The target is a DUF1492 domain-containing protein from Bacillota.

Target sequence: MKNTSITNNITFENNKKLKNKIEKLLIAYRKIDFYISDRLESIVEYLNQVDLNNVKNIIIIFNIDLEDDIDDIKKEQFKNNNYTLYLKIMDVTLAKLDKYPDKGKVYAEIIRLKYFEKEKHCNERISEIICVSRSTYYRYLKQANIAFGEILFNYIIPEIESMLQENEVDKN

Starting minibinder sequence: MSLRELEKLVELMKEIAKKVKSEEDRKYLKFLLRLIRLFYLASSDPDEEIVKLLEEAIKKADDPETVIKILEKAIKIVKKAQ

All structures here are computer models, and the effects on binding are predicted from them rather than measured.

Problem 1. The starting design is the first baseline. What happens when binder Leu32 goes to Ser and Ala42 to Glu, both in helix 2?

Solution. Predicted binding is much stronger, and both substitutions enter the baseline. Ala42 rested against target Val92. Glu42 keeps that contact and also reaches target Lys96 and Tyr155, forming a salt bridge and a hydrogen bond respectively. Leu32 only grazed the target, and Ser32 makes no lasting contact. The glutamate's new partners suggest an explanation, although neither substitution is tested alone.

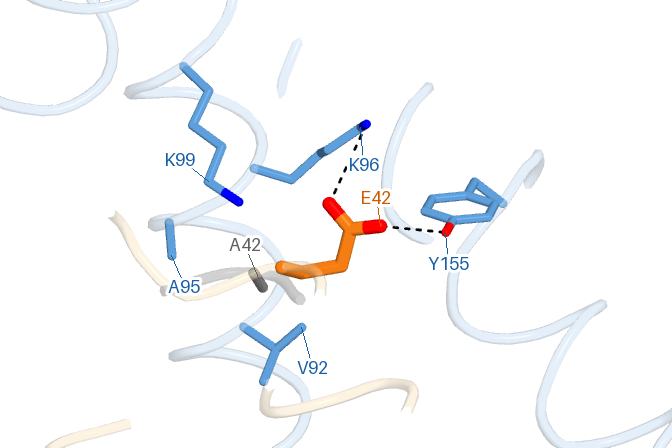
Binder Ala42 to Glu near target Val92, Lys96 and Tyr155, with the old side chain gray, the new one orange and target residues blue. Each close-up shows one of several predicted models, with close polar atoms joined by dashes; the text counts only contacts that most of the models share.

Problem 2. How does the binder fare with Phe39 to Trp in helix 2?

Solution. It is expected to be a weaker binder, so the baseline stands. Tryptophan keeps phenylalanine's contacts with target Leu85, Lys88 and Val92 and adds Ile43, which binder Glu5 stops touching. The larger ring reaches more of the target, so the contacts do not readily explain the decline.

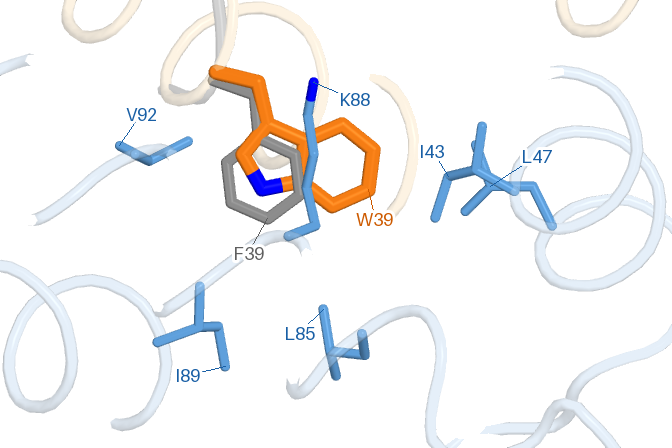
Binder Phe39 to Trp among target Ile43, Leu85, Lys88 and Val92.

Problem 3. What if binder Phe39 to Trp comes with Leu12 to Arg in helix 1?

Solution. The pair is predicted to be severely damaging and is dropped. Leu12 lay against target Val44, Leu47 and Asn48, but the variant cannot be placed reliably, so its contacts are unknown. A charge may be poorly suited to that largely nonpolar patch.

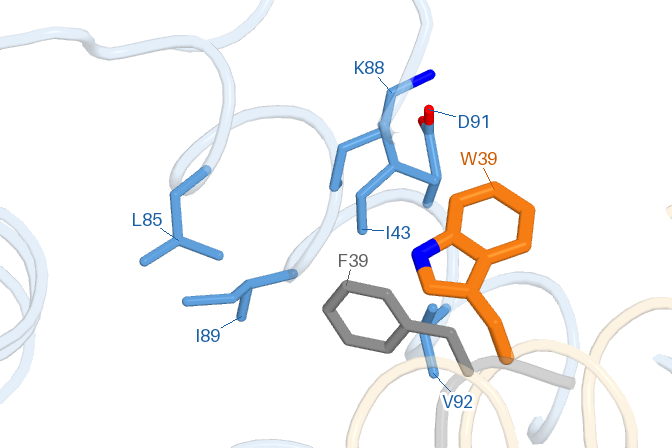
Binder Phe39 to Trp with target Ile43, Lys88, Asp91 and Val92.

Problem 4. What follows from Tyr28 to Lys in the binder's helix 2?

Solution. Computed binding goes up sharply, and Lys28 joins the baseline. Tyrosine hydrogen-bonded to the backbone of target Leu47 and Val50, whereas lysine simply leans on Val50. Elsewhere, binder Lys8 gains target Leu40, binder Ile16 gains target Asn48, and contacts with target Ile160 and Met163 shift. A slimmer, flexible side chain may let the helices settle more favorably.

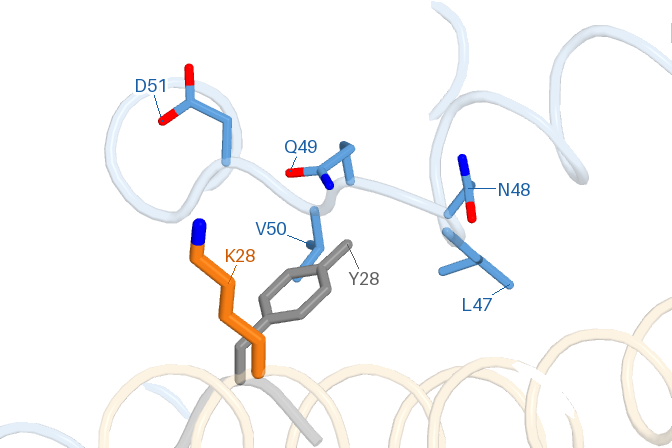
Binder Tyr28 to Lys beside target Leu47, Asn48 and Val50.

Problem 5. What does binder Leu12 to Arg do on its own?

Solution. Predicted binding is weaker, and Leu12 stays. Arginine still meets target Val44 and Asn48 but loses Leu47, which suggests that leucine's branched hydrocarbon fits this patch better than a long, charged side chain.

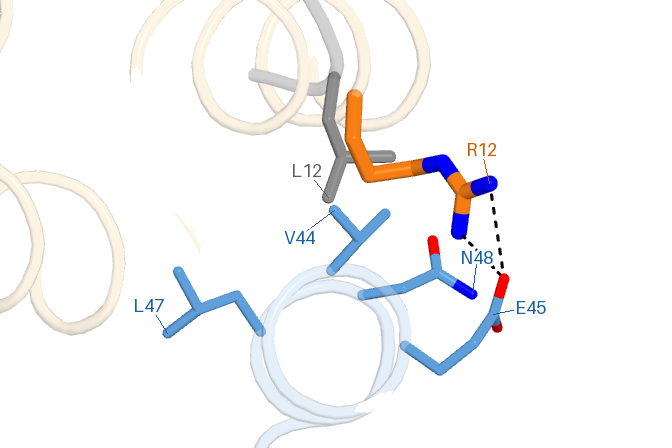
Binder Leu12 to Arg facing target Val44, Leu47 and Asn48.

Problem 6. This round combines binder Lys27 to Arg and Phe39 to Trp in helix 2 with Lys52 to Arg in helix 3. What is the result?

Solution. The combination is predicted to be deleterious and is not kept. Arg27 retains target Asp170, adding Lys171 and a backbone hydrogen bond to Asn167. Trp39 adds target Leu47, and binder position 52 remains without a steady partner. However, helix 1 loses contacts with target Val44 and Asn48, which may outweigh those gains.

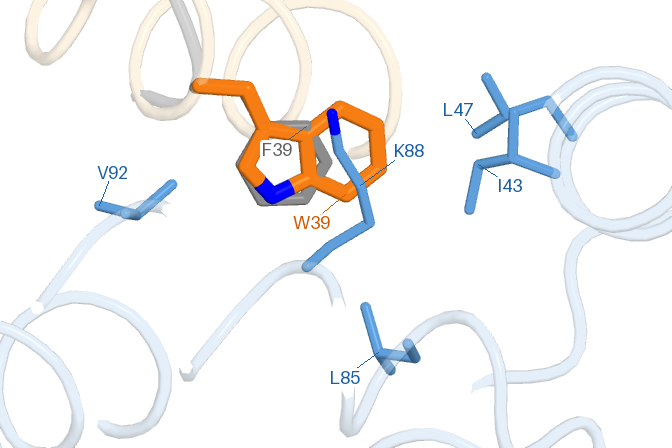
Binder Phe39 to Trp near target Leu47, Lys88 and Val92.

Problem 7. How does the binder respond to Glu5 to Tyr in helix 1, plus Lys27 to Asn and Lys28 to Ile?

Solution. Computed binding goes down steeply, leaving the baseline unchanged. No dependable bound arrangement emerges. The substitutions remove Glu5's salt bridge to target Lys88 and replace the lysines touching target Asp170 and Val50. Lost charge pairing may contribute, but the effects cannot be separated.

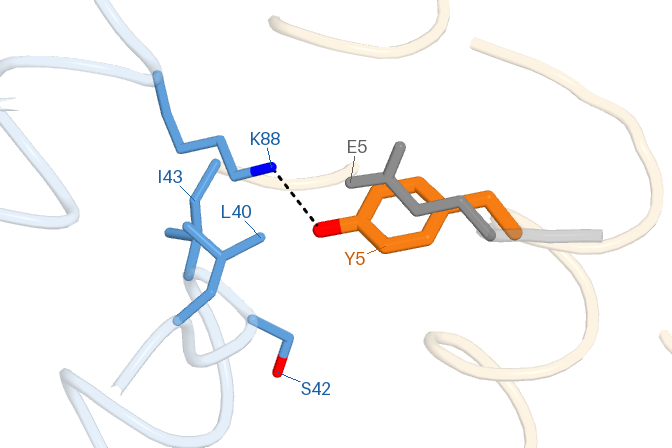
Binder Glu5 to Tyr with target Leu40, Ile43 and Lys88.

Problem 8. What happens with binder Met13 to Gln in helix 1, together with Lys27 to Arg and Phe39 to Trp?

Solution. The set is predicted to be advantageous, and all three enter the baseline. Met13 lay against target Leu47, which Gln13 only brushes. Trp39 adds target Ile43 and Leu47 to Lys88 and Val92. Arg27 adds target Lys171, and binder Lys30 gains a salt bridge to target Asp170.

Since the same Arg27 and Trp39 appear in round 6, context evidently matters. Perhaps Gln13 leaves room for the larger ring near target Leu47, but this variant also lacks binder Arg52, so no single substitution earns the credit.

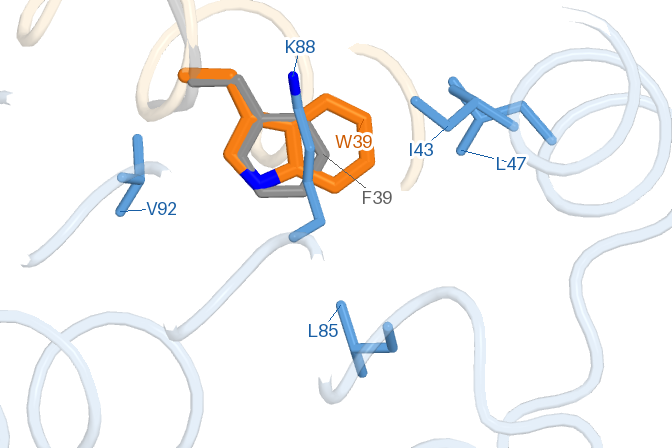
Binder Phe39 to Trp among target Ile43, Leu47, Lys88 and Val92.

Problem 9. What is the effect of binder Leu9 to Ile in helix 1 with Arg34 to Ile in helix 2?

Solution. This variant is expected to be a far weaker binder and is set aside. Its position on the target is uncertain. Leu9 contacted target Ile43, Val44 and Leu47, while Arg34 lay along target Met163 and paired with Glu166. Isoleucine cannot form that salt bridge, and its branching near the backbone may fit either site poorly.

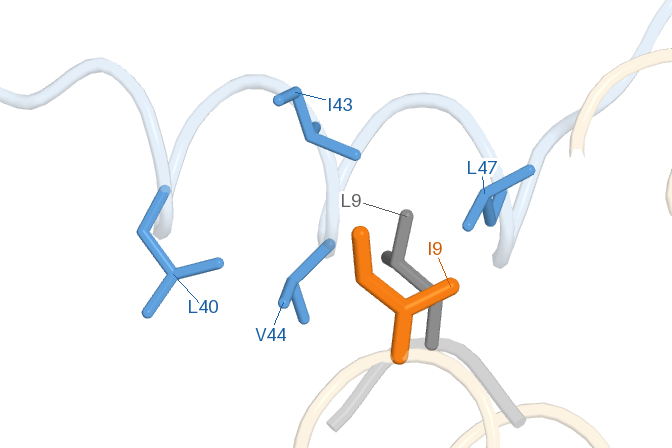
Binder Leu9 to Ile beside target Ile43, Val44 and Leu47.

Problem 10. Consider binder Glu5 to Gln, Lys30 to Asn in helix 2, and Ser43 to Trp in the following loop. How do they fare?

Solution. Predicted binding is much weaker, and none is kept. Gln5 still touches target Leu40 but loses the salt bridge to Lys88, and Asn30 loses the one to target Asp170. Trp43 meets target Asp91 and Ala95 in place of a backbone hydrogen bond to Lys99. Binder Glu42 also loses a salt bridge to that lysine. The new packing probably cannot repay these polar losses.

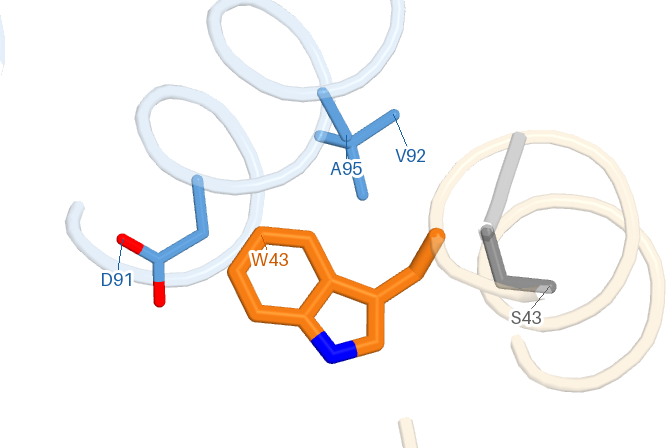
Binder Ser43 to Trp near target Asp91, Val92 and Ala95.

Problem 11. What does Ser44 to Gly do in the same binder loop?

Solution. Computed binding goes down, so Ser44 remains. Both residues merely skim target Lys99, and the contacts do not explain the difference.

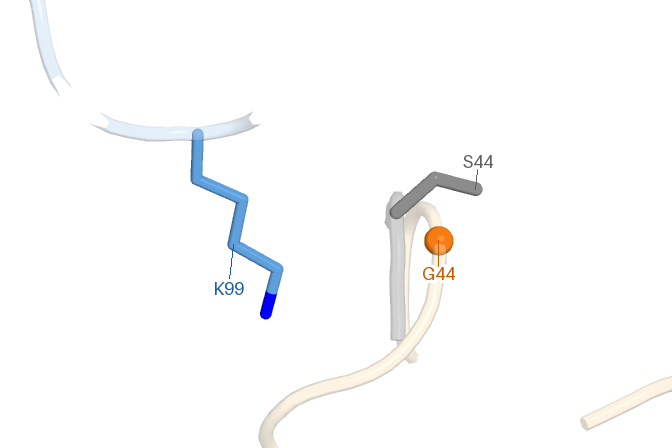
Binder Ser44 to Gly beside target Lys99.

Problem 12. What comes of reversing a binder charge with Glu5 to Arg?

Solution. The substitution is predicted to be strongly deleterious and is discarded. Glu5 rested on target Leu40 and paired with Lys88, whereas arginine only grazes target Leu40 and Ile43. The salt bridge from binder Glu42 to target Lys99 also disappears. A preference for negative charge opposite target Lys88 would fit this result and rounds 7 and 10.

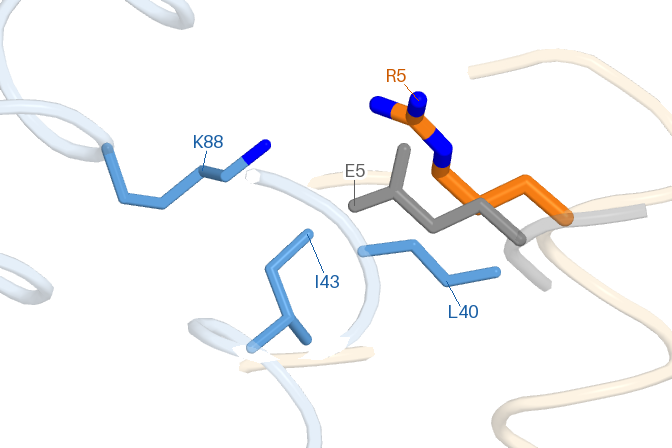
Binder Glu5 to Arg with target Leu40, Ile43 and Lys88.

Problem 13. How do Lys28 to Asn, Ser32 to Asp and Arg34 to Leu, all in helix 2, affect the binder?

Solution. Predicted binding is far weaker, and the baseline holds. Modelling yields no trustworthy complex. Lys28 and Ser32 had only glancing contacts, but Asp32 would bring a charge near nonpolar target Leu47 and Val50, and Leu34 cannot pair with target Glu166. Either could contribute.

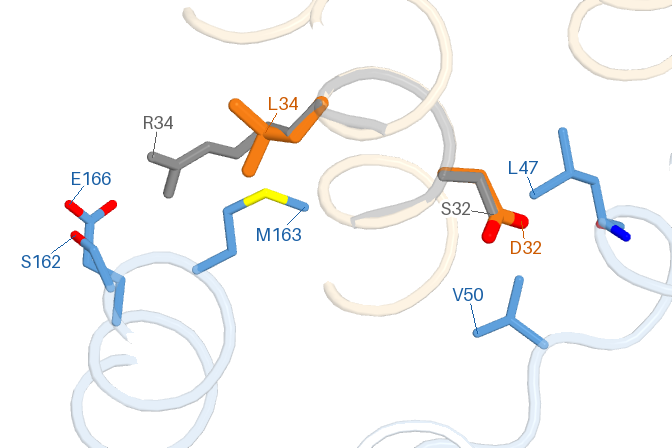
Binder Arg34 to Leu and Ser32 to Asp, overlaid on the earlier design's pose, with target Leu47, Val50, Met163 and Glu166.

Problem 14. What about Met1 to Trp at the binder's N-terminus?

Solution. The variant is expected to be a weaker binder, so Met1 is retained. Tryptophan settles against target Lys88, which methionine hardly reached, and binder Leu38 gains target Ile160. These added contacts leave the decline unexplained.

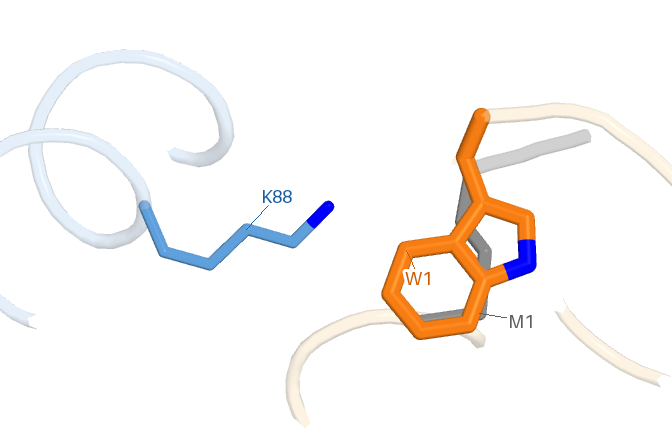
Binder Met1 to Trp beside target Lys88.

Problem 15. What results from Arg34 to Tyr and Leu41 to Arg in the binder's helix 2?

Solution. Together they are predicted to be damaging, and neither is adopted. Tyr34 keeps target Met163 but replaces the salt bridge to Glu166 with a hydrogen bond. Arg41 preserves the backbone bond to target Lys99, adding a hydrogen bond to Tyr155 and a salt bridge to Glu159. Binder Leu38 gains packing, while Ile16, Phe31 and Leu35 each lose some. Those losses and the missing charge at position 34 may outweigh the gains.

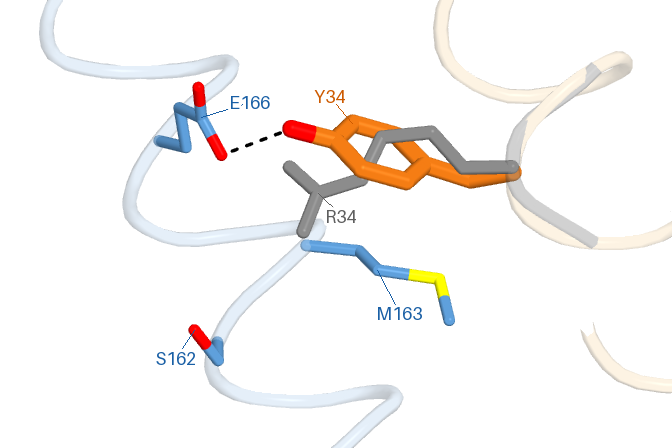
Binder Arg34 to Tyr near target Ser162, Met163 and Glu166.

Problem 16. What happens when binder Glu5 to Gln accompanies Lys30 to Gln and Phe31 to Glu in helix 2?

Solution. Computed binding drops greatly, and the baseline is kept. The variant has no reliable placement. Phe31 sat among target Val50, Leu52, Val55, Met163 and Leu164, where burying a carboxylate would probably be costly. The glutamines also remove the charges that paired with target Lys88 and Asp170, so the cause may be shared.

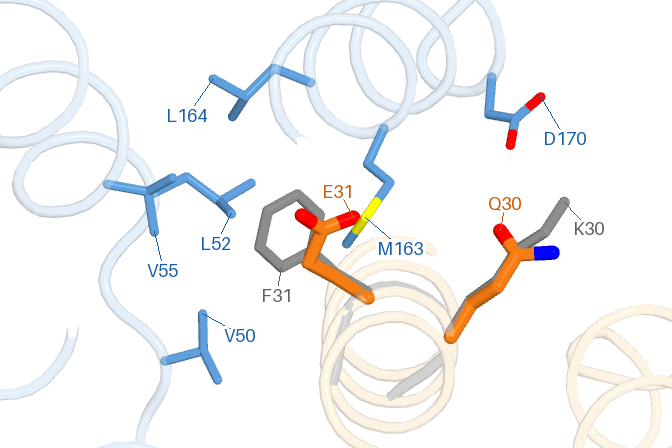
Binder Phe31 to Glu and Lys30 to Gln, overlaid on the earlier design's pose, with target Leu52, Val55, Met163, Leu164 and Asp170.

Problem 17. How does the binder fare with Leu9 to Ile, plus Arg34 to Pro and Leu38 to Thr in helix 2?

Solution. The set is predicted to be highly damaging and is not carried forward. The bound geometry is too uncertain to assign new contacts. Proline cannot replace Arg34's salt bridge and may disrupt the helix. The other substitutions reshape side chains that met target Ile43, Val44 and Leu47 (from position 9) and Glu159 (from position 38).

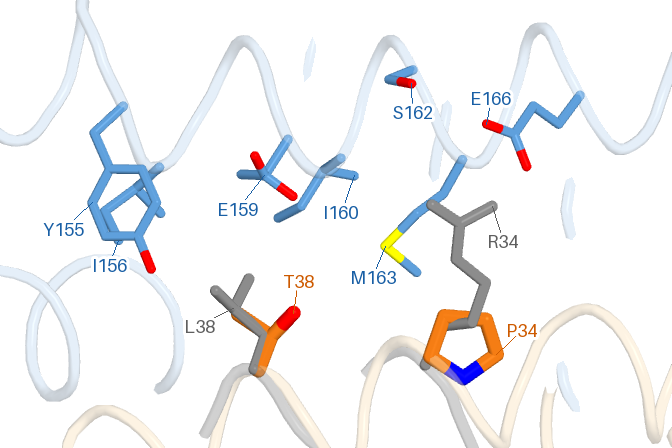
Binder Leu38 to Thr and Arg34 to Pro, overlaid on the earlier design's pose, with target Glu159, Ile160, Met163 and Glu166.

Problem 18. What does Ser44 to Leu do in the binder's loop?

Solution. Predicted binding is much weaker, and serine stays. Ser44 skimmed target Lys99, and leucine only brushes Asp98 and Lys99. Elsewhere some contacts form, but binder Phe31 loses target Val50 and binder Glu42 loses its packing against target Tyr155. Since glycine also fares worse, serine may support a favorable loop shape.

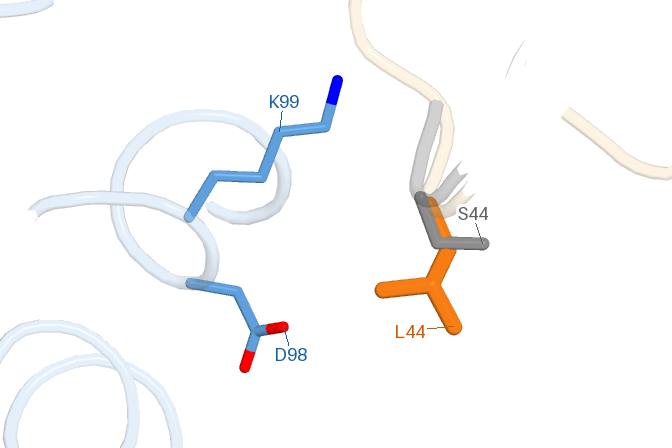
Binder Ser44 to Leu near target Asp98 and Lys99.

The best design overall comes from round 8 and is expected to be a much stronger binder than the start, with a confidently modelled interface. It carries Met13 to Gln, Lys27 to Arg, Tyr28 to Lys, Leu32 to Ser, Phe39 to Trp and Ala42 to Glu.

Final sequence: MSLRELEKLVELQKEIAKKVKSEEDRRKLKFSLRLIRLWYLESSDPDEEIVKLLEEAIKKADDPETVIKILEKAIKIVKKAQ

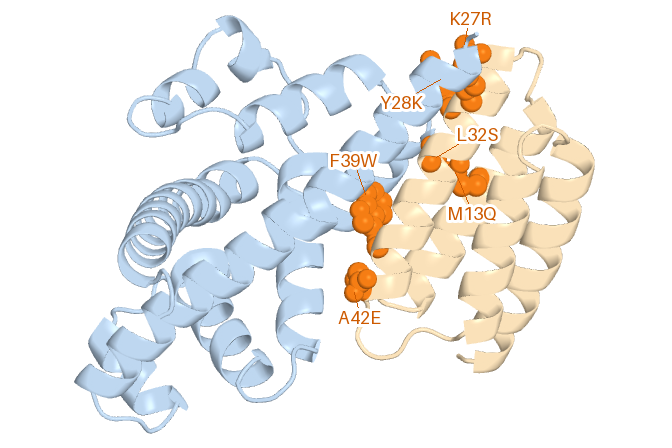
The whole final complex, with the target pale blue, the binder pale orange and side chains that differ from the start as orange spheres.

Against this target, the predictions favor a nonpolar center bordered by matched charges. Binder Leu9, Leu12 and Ile36 cover the patch around target Val44 and Leu47, while binder Phe31 and Leu35 meet the one around target Met163. Binder position 39 places an aromatic ring against target Lys88 and Val92, with tryptophan favored only in the variant that also brings Gln13 and Arg27. At position 28, lysine is preferred to tyrosine.

Around the edge, the predictions favor acidic binder residues at position 5, facing target Lys88, and position 42, facing target Lys96, Lys99 and Tyr155. They favor basic residues at positions 27 and 30, near target Asp170, and position 34, opposite target Glu166. Of these charges, only Glu5 is tested alone. Backbone hydrogen bonds from binder positions 41 and 43 to target Lys99 complete the interface, with serine preferred at position 44.

The predictions argue against removing or reversing the paired charges, putting charge into the nonpolar patches, placing proline in helix 2, or adding bulk merely to gain contacts.